How does a protein get a grip on a surface that is both acidic and oily? The target here, a thioredoxin family protein from a Betaproteobacteria bacterium, presents aspartates on a helix beside loops rich in aromatic and aliphatic side chains. Carboxylates are costly to take out of water unless they find new polar partners, while nonpolar groups favor being covered, and a binder must accommodate both within a small area.

The target sequence is: MPRRSSLNSQASTTSPAMPATACIESAMVVVSCLCAEWCDTCVDYRPGFLALAQKFPDAQFRWIDIEDQADEVGDLEVENFPTIRVTRGSEVLFHGTQLPIHAHLERLLEELFARQGK

The starting binder, a nanobody, is: QVQLVESGGGLVQAGGSLRLSCAASRRDFVEYNMAWFRQAPGKEREFVAKIGAFLGITTYGDSVKGRFTISRDNAEYLVYLQMDSLKPEDTAVYYCAAYSPYGSHRNEDYIDYWGQGTQVTVSS

Predicted complex (target, then binder):
Amino acid sequence: MPRRSSLNSQASTTSPAMPATACIESAMVVVSCLCAEWCDTCVDYRPGFLALAQKFPDAQFRWIDIEDQADEVGDLEVENFPTIRVTRGSEVLFHGTQLPIHAHLERLLEELFARQGK
Amino acid sequence: QVQLVESGGGLVQAGGSLRLSCAASRRDFVEYNMAWFRQAPGKEREFVAKIGAFLGITTYGDSVKGRFTISRDNAEYLVYLQMDSLKPEDTAVYYCAAYSPYGSHRNEDYIDYWGQGTQVTVSS
């Protein structure tokens, strides 16, 4: 049965096999940590921040040094470290200073992602 | 204000071990990064080790890595420096230090509080 006309006709290439909104949605979640290389807390926090990505494979984790990548920071408010910014496309889901404790970030992300329809 | 008092210094033979203690006077000690520095005669003070306030992550100077261990007991407001495999070049006055987690051990201008120091002498 190699060729079923309903399956092999262009209908079988339609959206059910690959949901367009799930794959092409420009709303990929990005978790950014804004920090500074000279700050001891930032240096300590970075490895665990990046490792946390393994628990959230549908999100992109980014480390942003506010001095080395000032163009990416722009006018964003960074009063203290670490500053966590979570976006989905152009929507800001969270922006603020967090205690430098990876478990607190994990809980924040679990709550934010639960609100997003899970 | 945090006050820091070191103890445990003394004379020890090369290859020996010694444990320094630093007692902090106030409960807000737990909000500080803690560090040890040392100064040998005629030399600038150098960083030895630090332990972070939030994650307890440690960093060591290259000359002591693998031989020294910093730890803290937040319940008793104590910081320790366990020094193993001591060498004559470890002879110095050792200072306990406290600084904001948002500062850096690489710049002594960030250090908020210094202890009085305790002498360690390692004989060959």

All structures and binding effects described here are computed, and none has been measured. Residues are numbered sequentially along each chain, not by an antibody scheme.

Two binder loops form the starting interface. In CDR2, Lys50 makes a salt bridge with the target's Asp44, while Phe54, Leu55 and Ile57 supply nonpolar contacts. In CDR3, Tyr99, Gly103 and His105 hydrogen bond to the target's Asp40, the backbone of Pro101 bonds to the target's Thr41, and Tyr102 rests on the target's Asn80 and Phe81. Each variant mutates one binder residue in the best design so far and is compared with that design.

The first mutation, Gly52 to Thr in CDR2, is predicted to diminish binding greatly. The glycine only grazes the target's Asp44, and with threonine there is no reliable bound structure to inspect. A branched side chain may lack room here or may distort the loop, so a light contact need not mean free space.

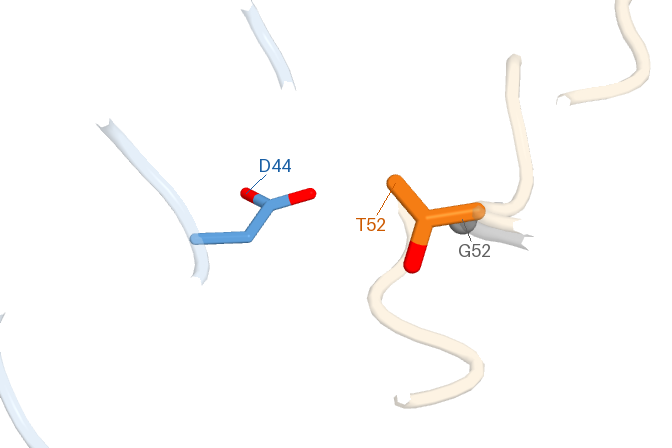
Gly52 to Thr near the target's Asp44, with the old side chain in gray, the new one in orange and target residues in blue, as in all close-ups. In every panel, a dashed line is a polar contact in that particular model; the text follows the consensus of the predictions, so the two can differ.

With Tyr99 to Phe in CDR3, predicted binding is weaker. The ring lies against the target's Asp40, but the hydrogen bond disappears with the hydroxyl. Added packing by the binder's His105 and Tyr110 does not compensate, which suggests that this aspartate needs a polar partner as well as cover.

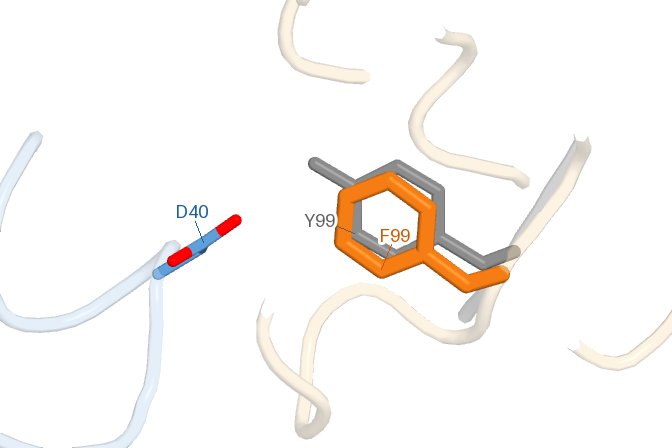
Tyr99 to Phe beside the target's Asp40.

Changing Gly103 to Pro, also in CDR3, is predicted to destabilize the complex severely. The glycine forms a backbone-to-backbone hydrogen bond with the target's Asp40, whereas the variant cannot be placed with confidence. Proline has no amide hydrogen and restricts backbone angles, and either property could spoil this close approach.

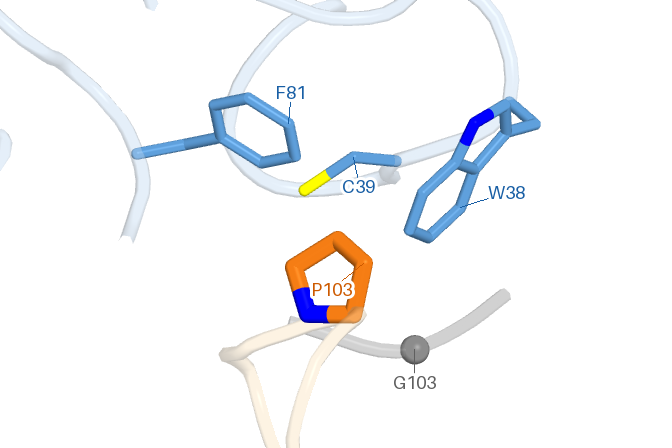
Gly103 to Pro, superimposed on the earlier design's pose, with the target's Trp38, Cys39 and Phe81.

Ile57 to Gln in CDR2 leaves predicted affinity about the same, and the starting design is retained. Both side chains lean on the target's Asp44, so the position appears to tolerate a polar group. Elsewhere, the binder's His105 and Tyr110 gain packing and its Arg106 bonds to the backbone of the target's Glu37, with no net benefit.

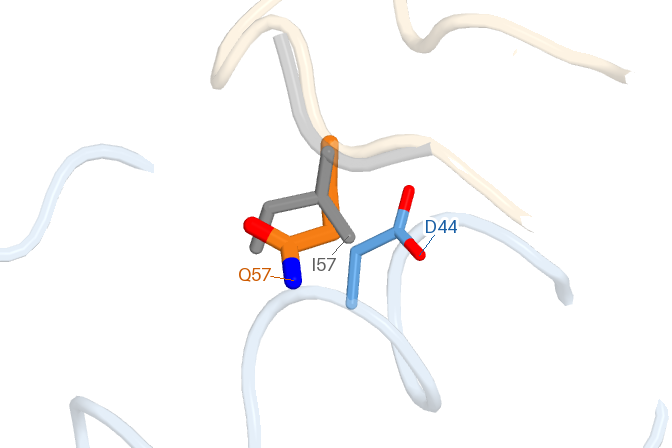
Ile57 to Gln next to the target's Asp44.

With Ile57 to Val, predicted affinity is higher, and this becomes the best design so far. Valine keeps the contact with the target's Asp44 using one carbon fewer. The binder's His105 and Arg106 gain the same contacts as in the glutamine variant, so these do not explain the improvement. The shorter side chain may simply fit more easily.

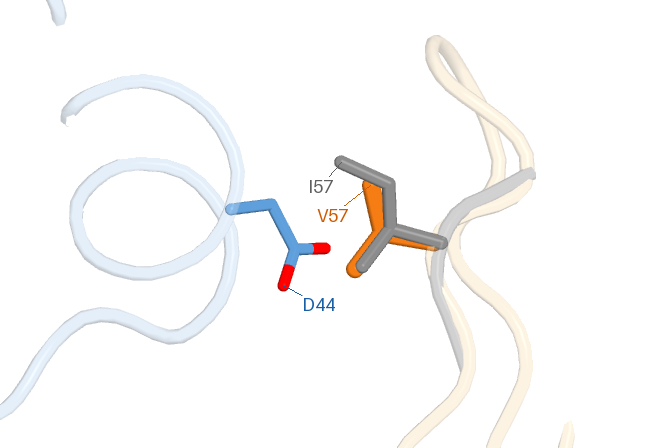
Ile57 to Val next to the target's Asp44.

When His105 in CDR3 becomes Asn, the modelled interaction gets much weaker. Histidine packs against the target's Asp40 and hydrogen bonds to it through both backbone and side chain, while the variant yields no dependable pose. Asparagine can also donate hydrogen bonds, so the reach and shape of the ring probably matter.

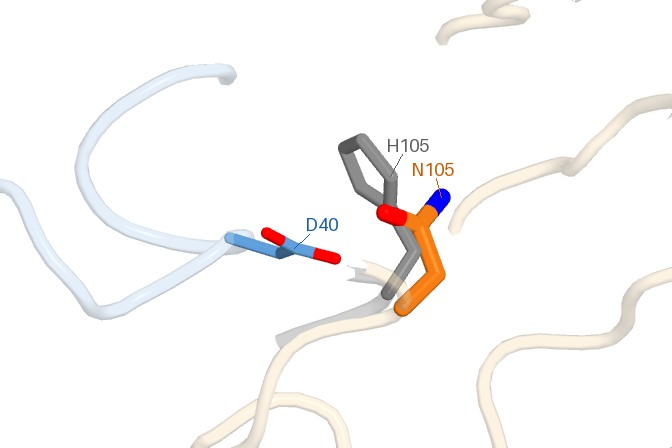
His105 to Asn beside the target's Asp40.

Phe54 to Asp in CDR2 is predicted to diminish binding sharply. Either residue touches the target's Pro100, but an aromatic face suits proline's nonpolar ring far better than a carboxylate does. Adding negative charge near an acidic site may also be costly.

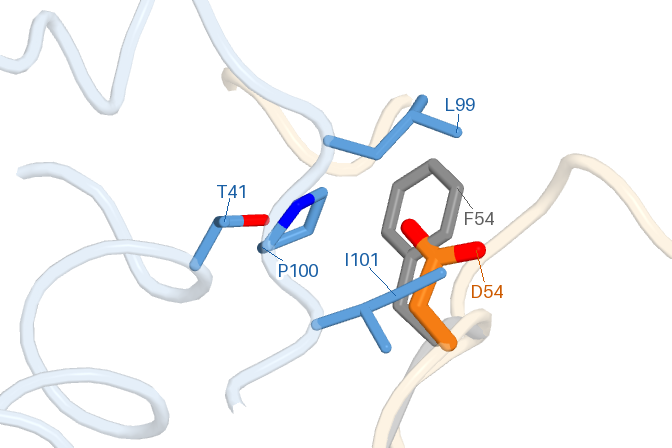
Phe54 to Asp with the target's Thr41, Leu99, Pro100 and Ile101.

For Ser104 to His in CDR3, predicted binding is far weaker. Serine only brushes the target's Trp38 and Asp40, and histidine packs on both. However, the binder's Arg106 loses hydrogen bonds to the backbone of the target's Glu37 and Trp38, and the binder's Leu55 leaves the target's Tyr45. The larger residue seems to make its own contacts by displacing others.

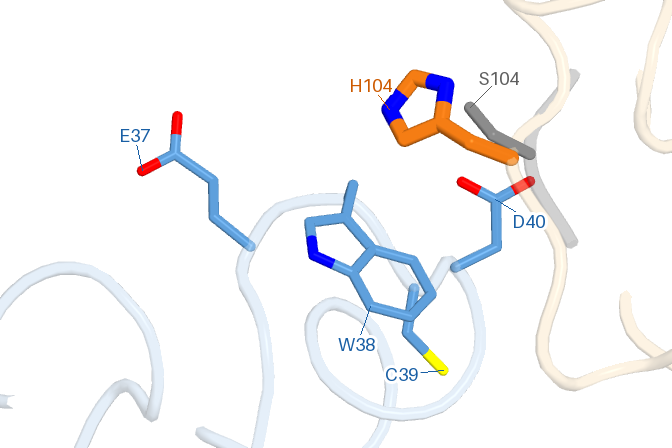
Ser104 to His with the target's Glu37, Trp38, Cys39 and Asp40.

Pro101 to Leu in CDR3 is predicted to stabilize the complex, and it joins Val57 in the best design so far. Leucine keeps one of proline's two backbone hydrogen bonds to the target's Thr41 and adds packing on that residue and the target's Pro100. The binder's Asn33, in CDR1, now bonds to Thr41 too, and its Tyr102 and Ser104 settle against the target's Trp38, although Arg106 lets go of the target's Glu37. Leucine plausibly fills nonpolar space that proline cannot reach, while letting the loop adjust.

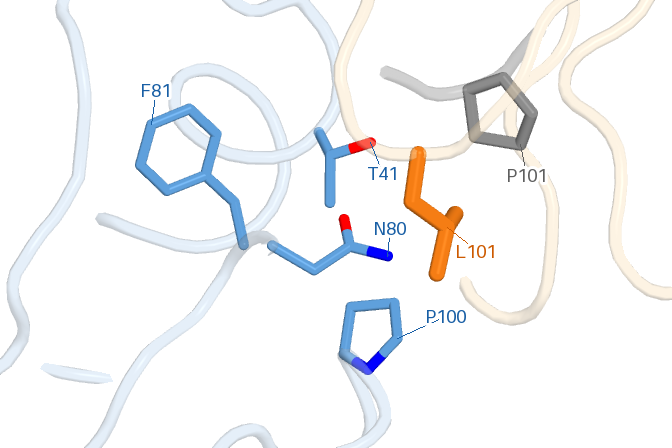
Pro101 to Leu with the target's Thr41, Asn80, Phe81 and Pro100.

Tyr99 to Arg makes predicted affinity much lower. Tyrosine both bonds to and packs on the target's Asp40, and with arginine no trustworthy pose emerges. Opposite charges do not guarantee a salt bridge, and this long, flexible side chain may not fit where the flat ring does.

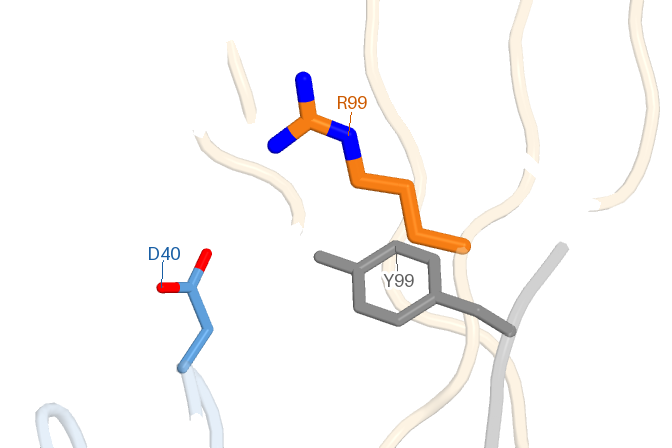
Tyr99 to Arg beside the target's Asp40.

With Tyr99 to Asn, the modelled interaction also gets far weaker. Asparagine scarcely reaches the target's Asp40, and two neighboring contacts vanish: the binder's Leu101 on the target's Thr41, and the binder's Tyr102 on the target's Trp38. A hydrogen bond donor seems of little use on so short a side chain.

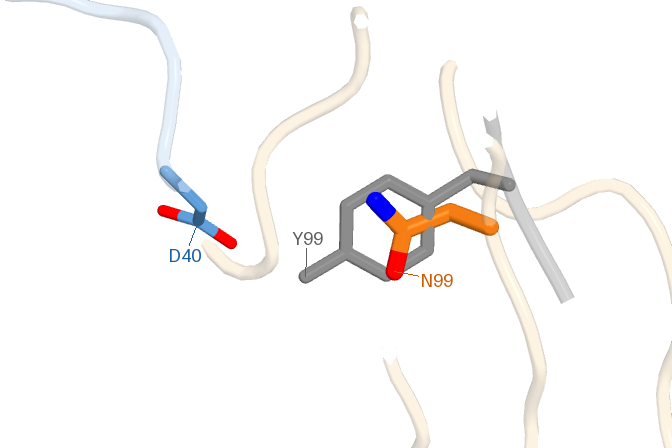
Tyr99 to Asn beside the target's Asp40.

Mutating Leu101 to Tyr is predicted to diminish binding. The backbone bond to the target's Thr41 and the contact with its Pro100 survive, but packing on Thr41 does not. The binder's Asn33 also loses Thr41, and its Tyr102 comes away from the target's Trp38 and Phe81. The space that accepts leucine is probably the wrong shape for a long, rigid aromatic group.

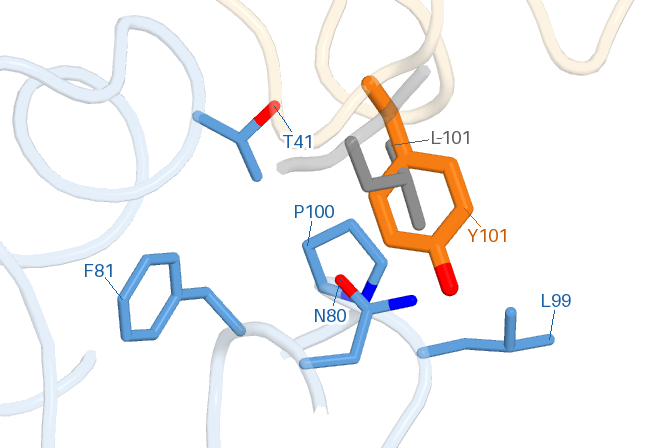
Leu101 to Tyr with the target's Thr41, Asn80, Phe81, Leu99 and Pro100.

Tyr102 to Phe in CDR3 leaves predicted binding essentially unchanged, and tyrosine stays. Phenylalanine still covers the target's Asn80 and Phe81, though it no longer meets Trp38. The ring appears to do the useful work here, with little help from the hydroxyl.

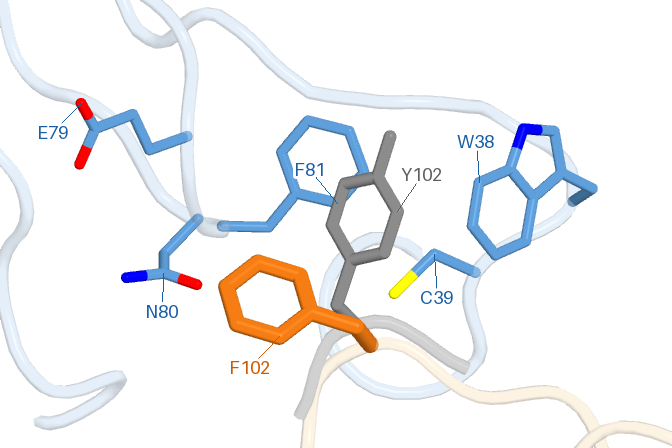
Tyr102 to Phe with the target's Trp38, Cys39, Glu79, Asn80 and Phe81.

Leu55 to Trp in CDR2 is predicted to destabilize the complex substantially. Leucine nestles among the target's Asp44, Tyr45 and His102. Tryptophan keeps only His102 of these, instead touching the target's Ile101 and bonding to the backbone of its Pro100. The indole is likely too large for leucine's niche, and its new contacts are a poor exchange.

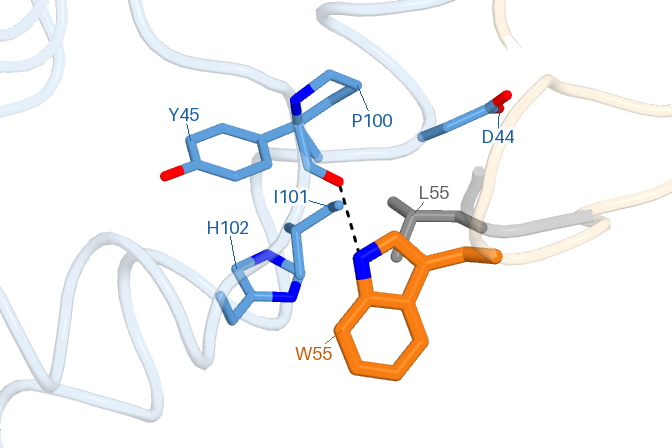
Leu55 to Trp with the target's Asp44, Tyr45, Pro100, Ile101 and His102.

For Leu55 to Asn, predicted affinity is lower. Leucine's three packing contacts give way to glancing ones with the target's Asp44 and Pro100, and the binder's Asn33 loses its bond to the target's Thr41. Read alongside tryptophan, this suggests that the niche favors a nonpolar side chain of moderate size.

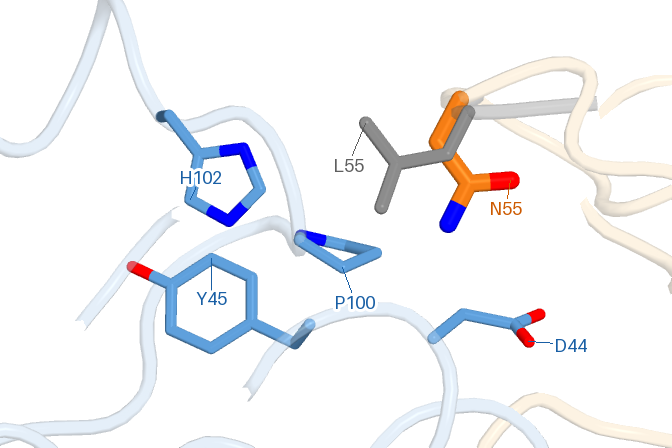
Leu55 to Asn with the target's Asp44, Tyr45, Pro100 and His102.

After Tyr110 to Phe in CDR3, the modelled interaction is about as strong as before, and the mutation is not kept. Both rings lie against the target's Trp38, an aromatic contact that apparently needs no hydroxyl.

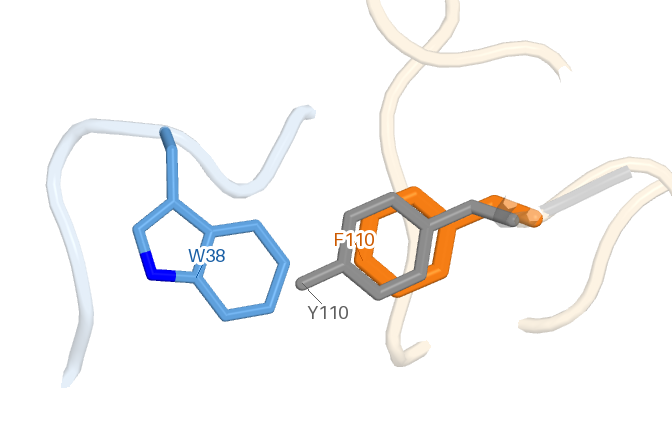
Tyr110 to Phe beside the target's Trp38.

Phe54 to Tyr makes no appreciable difference to predicted affinity, so phenylalanine remains. Each covers the target's Leu99, Pro100 and Ile101. Unlike aspartate, tyrosine adds polarity while preserving the aromatic face, which probably explains why it is tolerated.

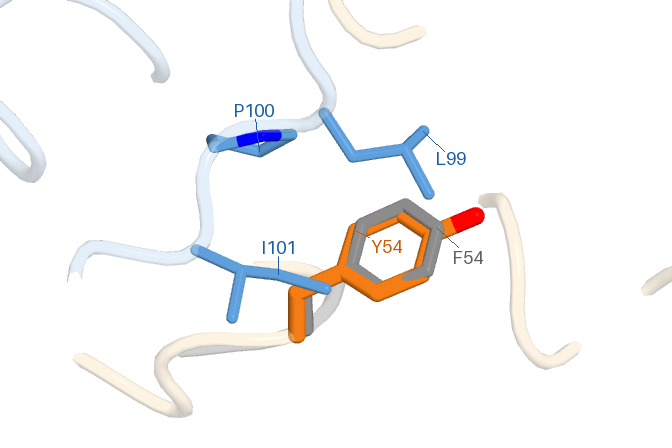
Phe54 to Tyr with the target's Leu99, Pro100 and Ile101.

Tyr99 to Ala is predicted to diminish binding greatly. Alanine makes no lasting contact with the target's Asp40 or any other target residue. The binder's Leu101 also loses its packing on the target's Thr41 and Pro100, and the binder's Tyr102 leaves the target's Trp38. Phenylalanine's penalty is milder than that of arginine, asparagine or alanine, which suggests that the ring supports the loop while the hydroxyl adds a bond to Asp40.

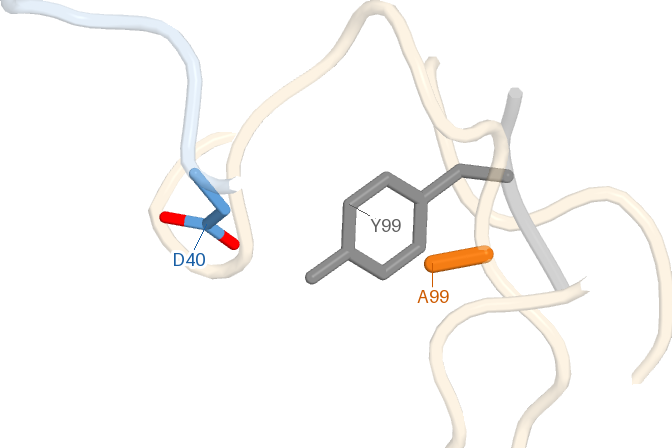
Tyr99 to Ala beside the target's Asp40.

The best design overall carries Ile57 to Val and Pro101 to Leu. Its predicted binding is much stronger than that of the starting nanobody, and its interface is modelled with confidence.

The final sequence is: QVQLVESGGGLVQAGGSLRLSCAASRRDFVEYNMAWFRQAPGKEREFVAKIGAFLGVTTYGDSVKGRFTISRDNAEYLVYLQMDSLKPEDTAVYYCAAYSLYGSHRNEDYIDYWGQGTQVTVSS

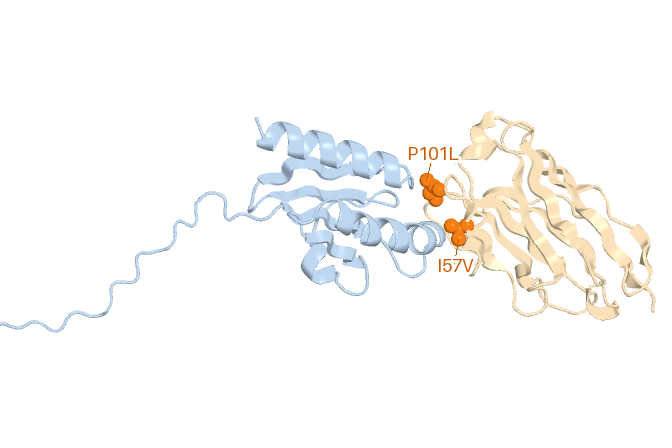
The whole final complex, with the target in pale blue, the binder in pale orange and the side chains that differ from the start as orange spheres.

For this target, the predictions favor a binder that surrounds Asp40 with precisely placed hydrogen bonds, from tyrosine at binder position 99, histidine at 105 and the backbone of glycine at 103. The target's Asp44 is met by the binder's Lys50, whose salt bridge is never tested by mutation, with a compact valine at 57 alongside.

On the nonpolar surface, the predictions favor leucine at binder position 101, over the target's Thr41 and Pro100, and leucine at 55, against the target's Asp44, Tyr45 and His102. Either phenylalanine or tyrosine serves at binder positions 54, 102 and 110, facing the target's Leu99 to Ile101 stretch, Phe81 and Trp38 respectively. They argue against added bulk at binder positions 52 and 104, proline at 103, large aromatics at 55 and 101, a small polar residue at 55, a carboxylate at 54, and giving up either of the rings that bond to the target's Asp40.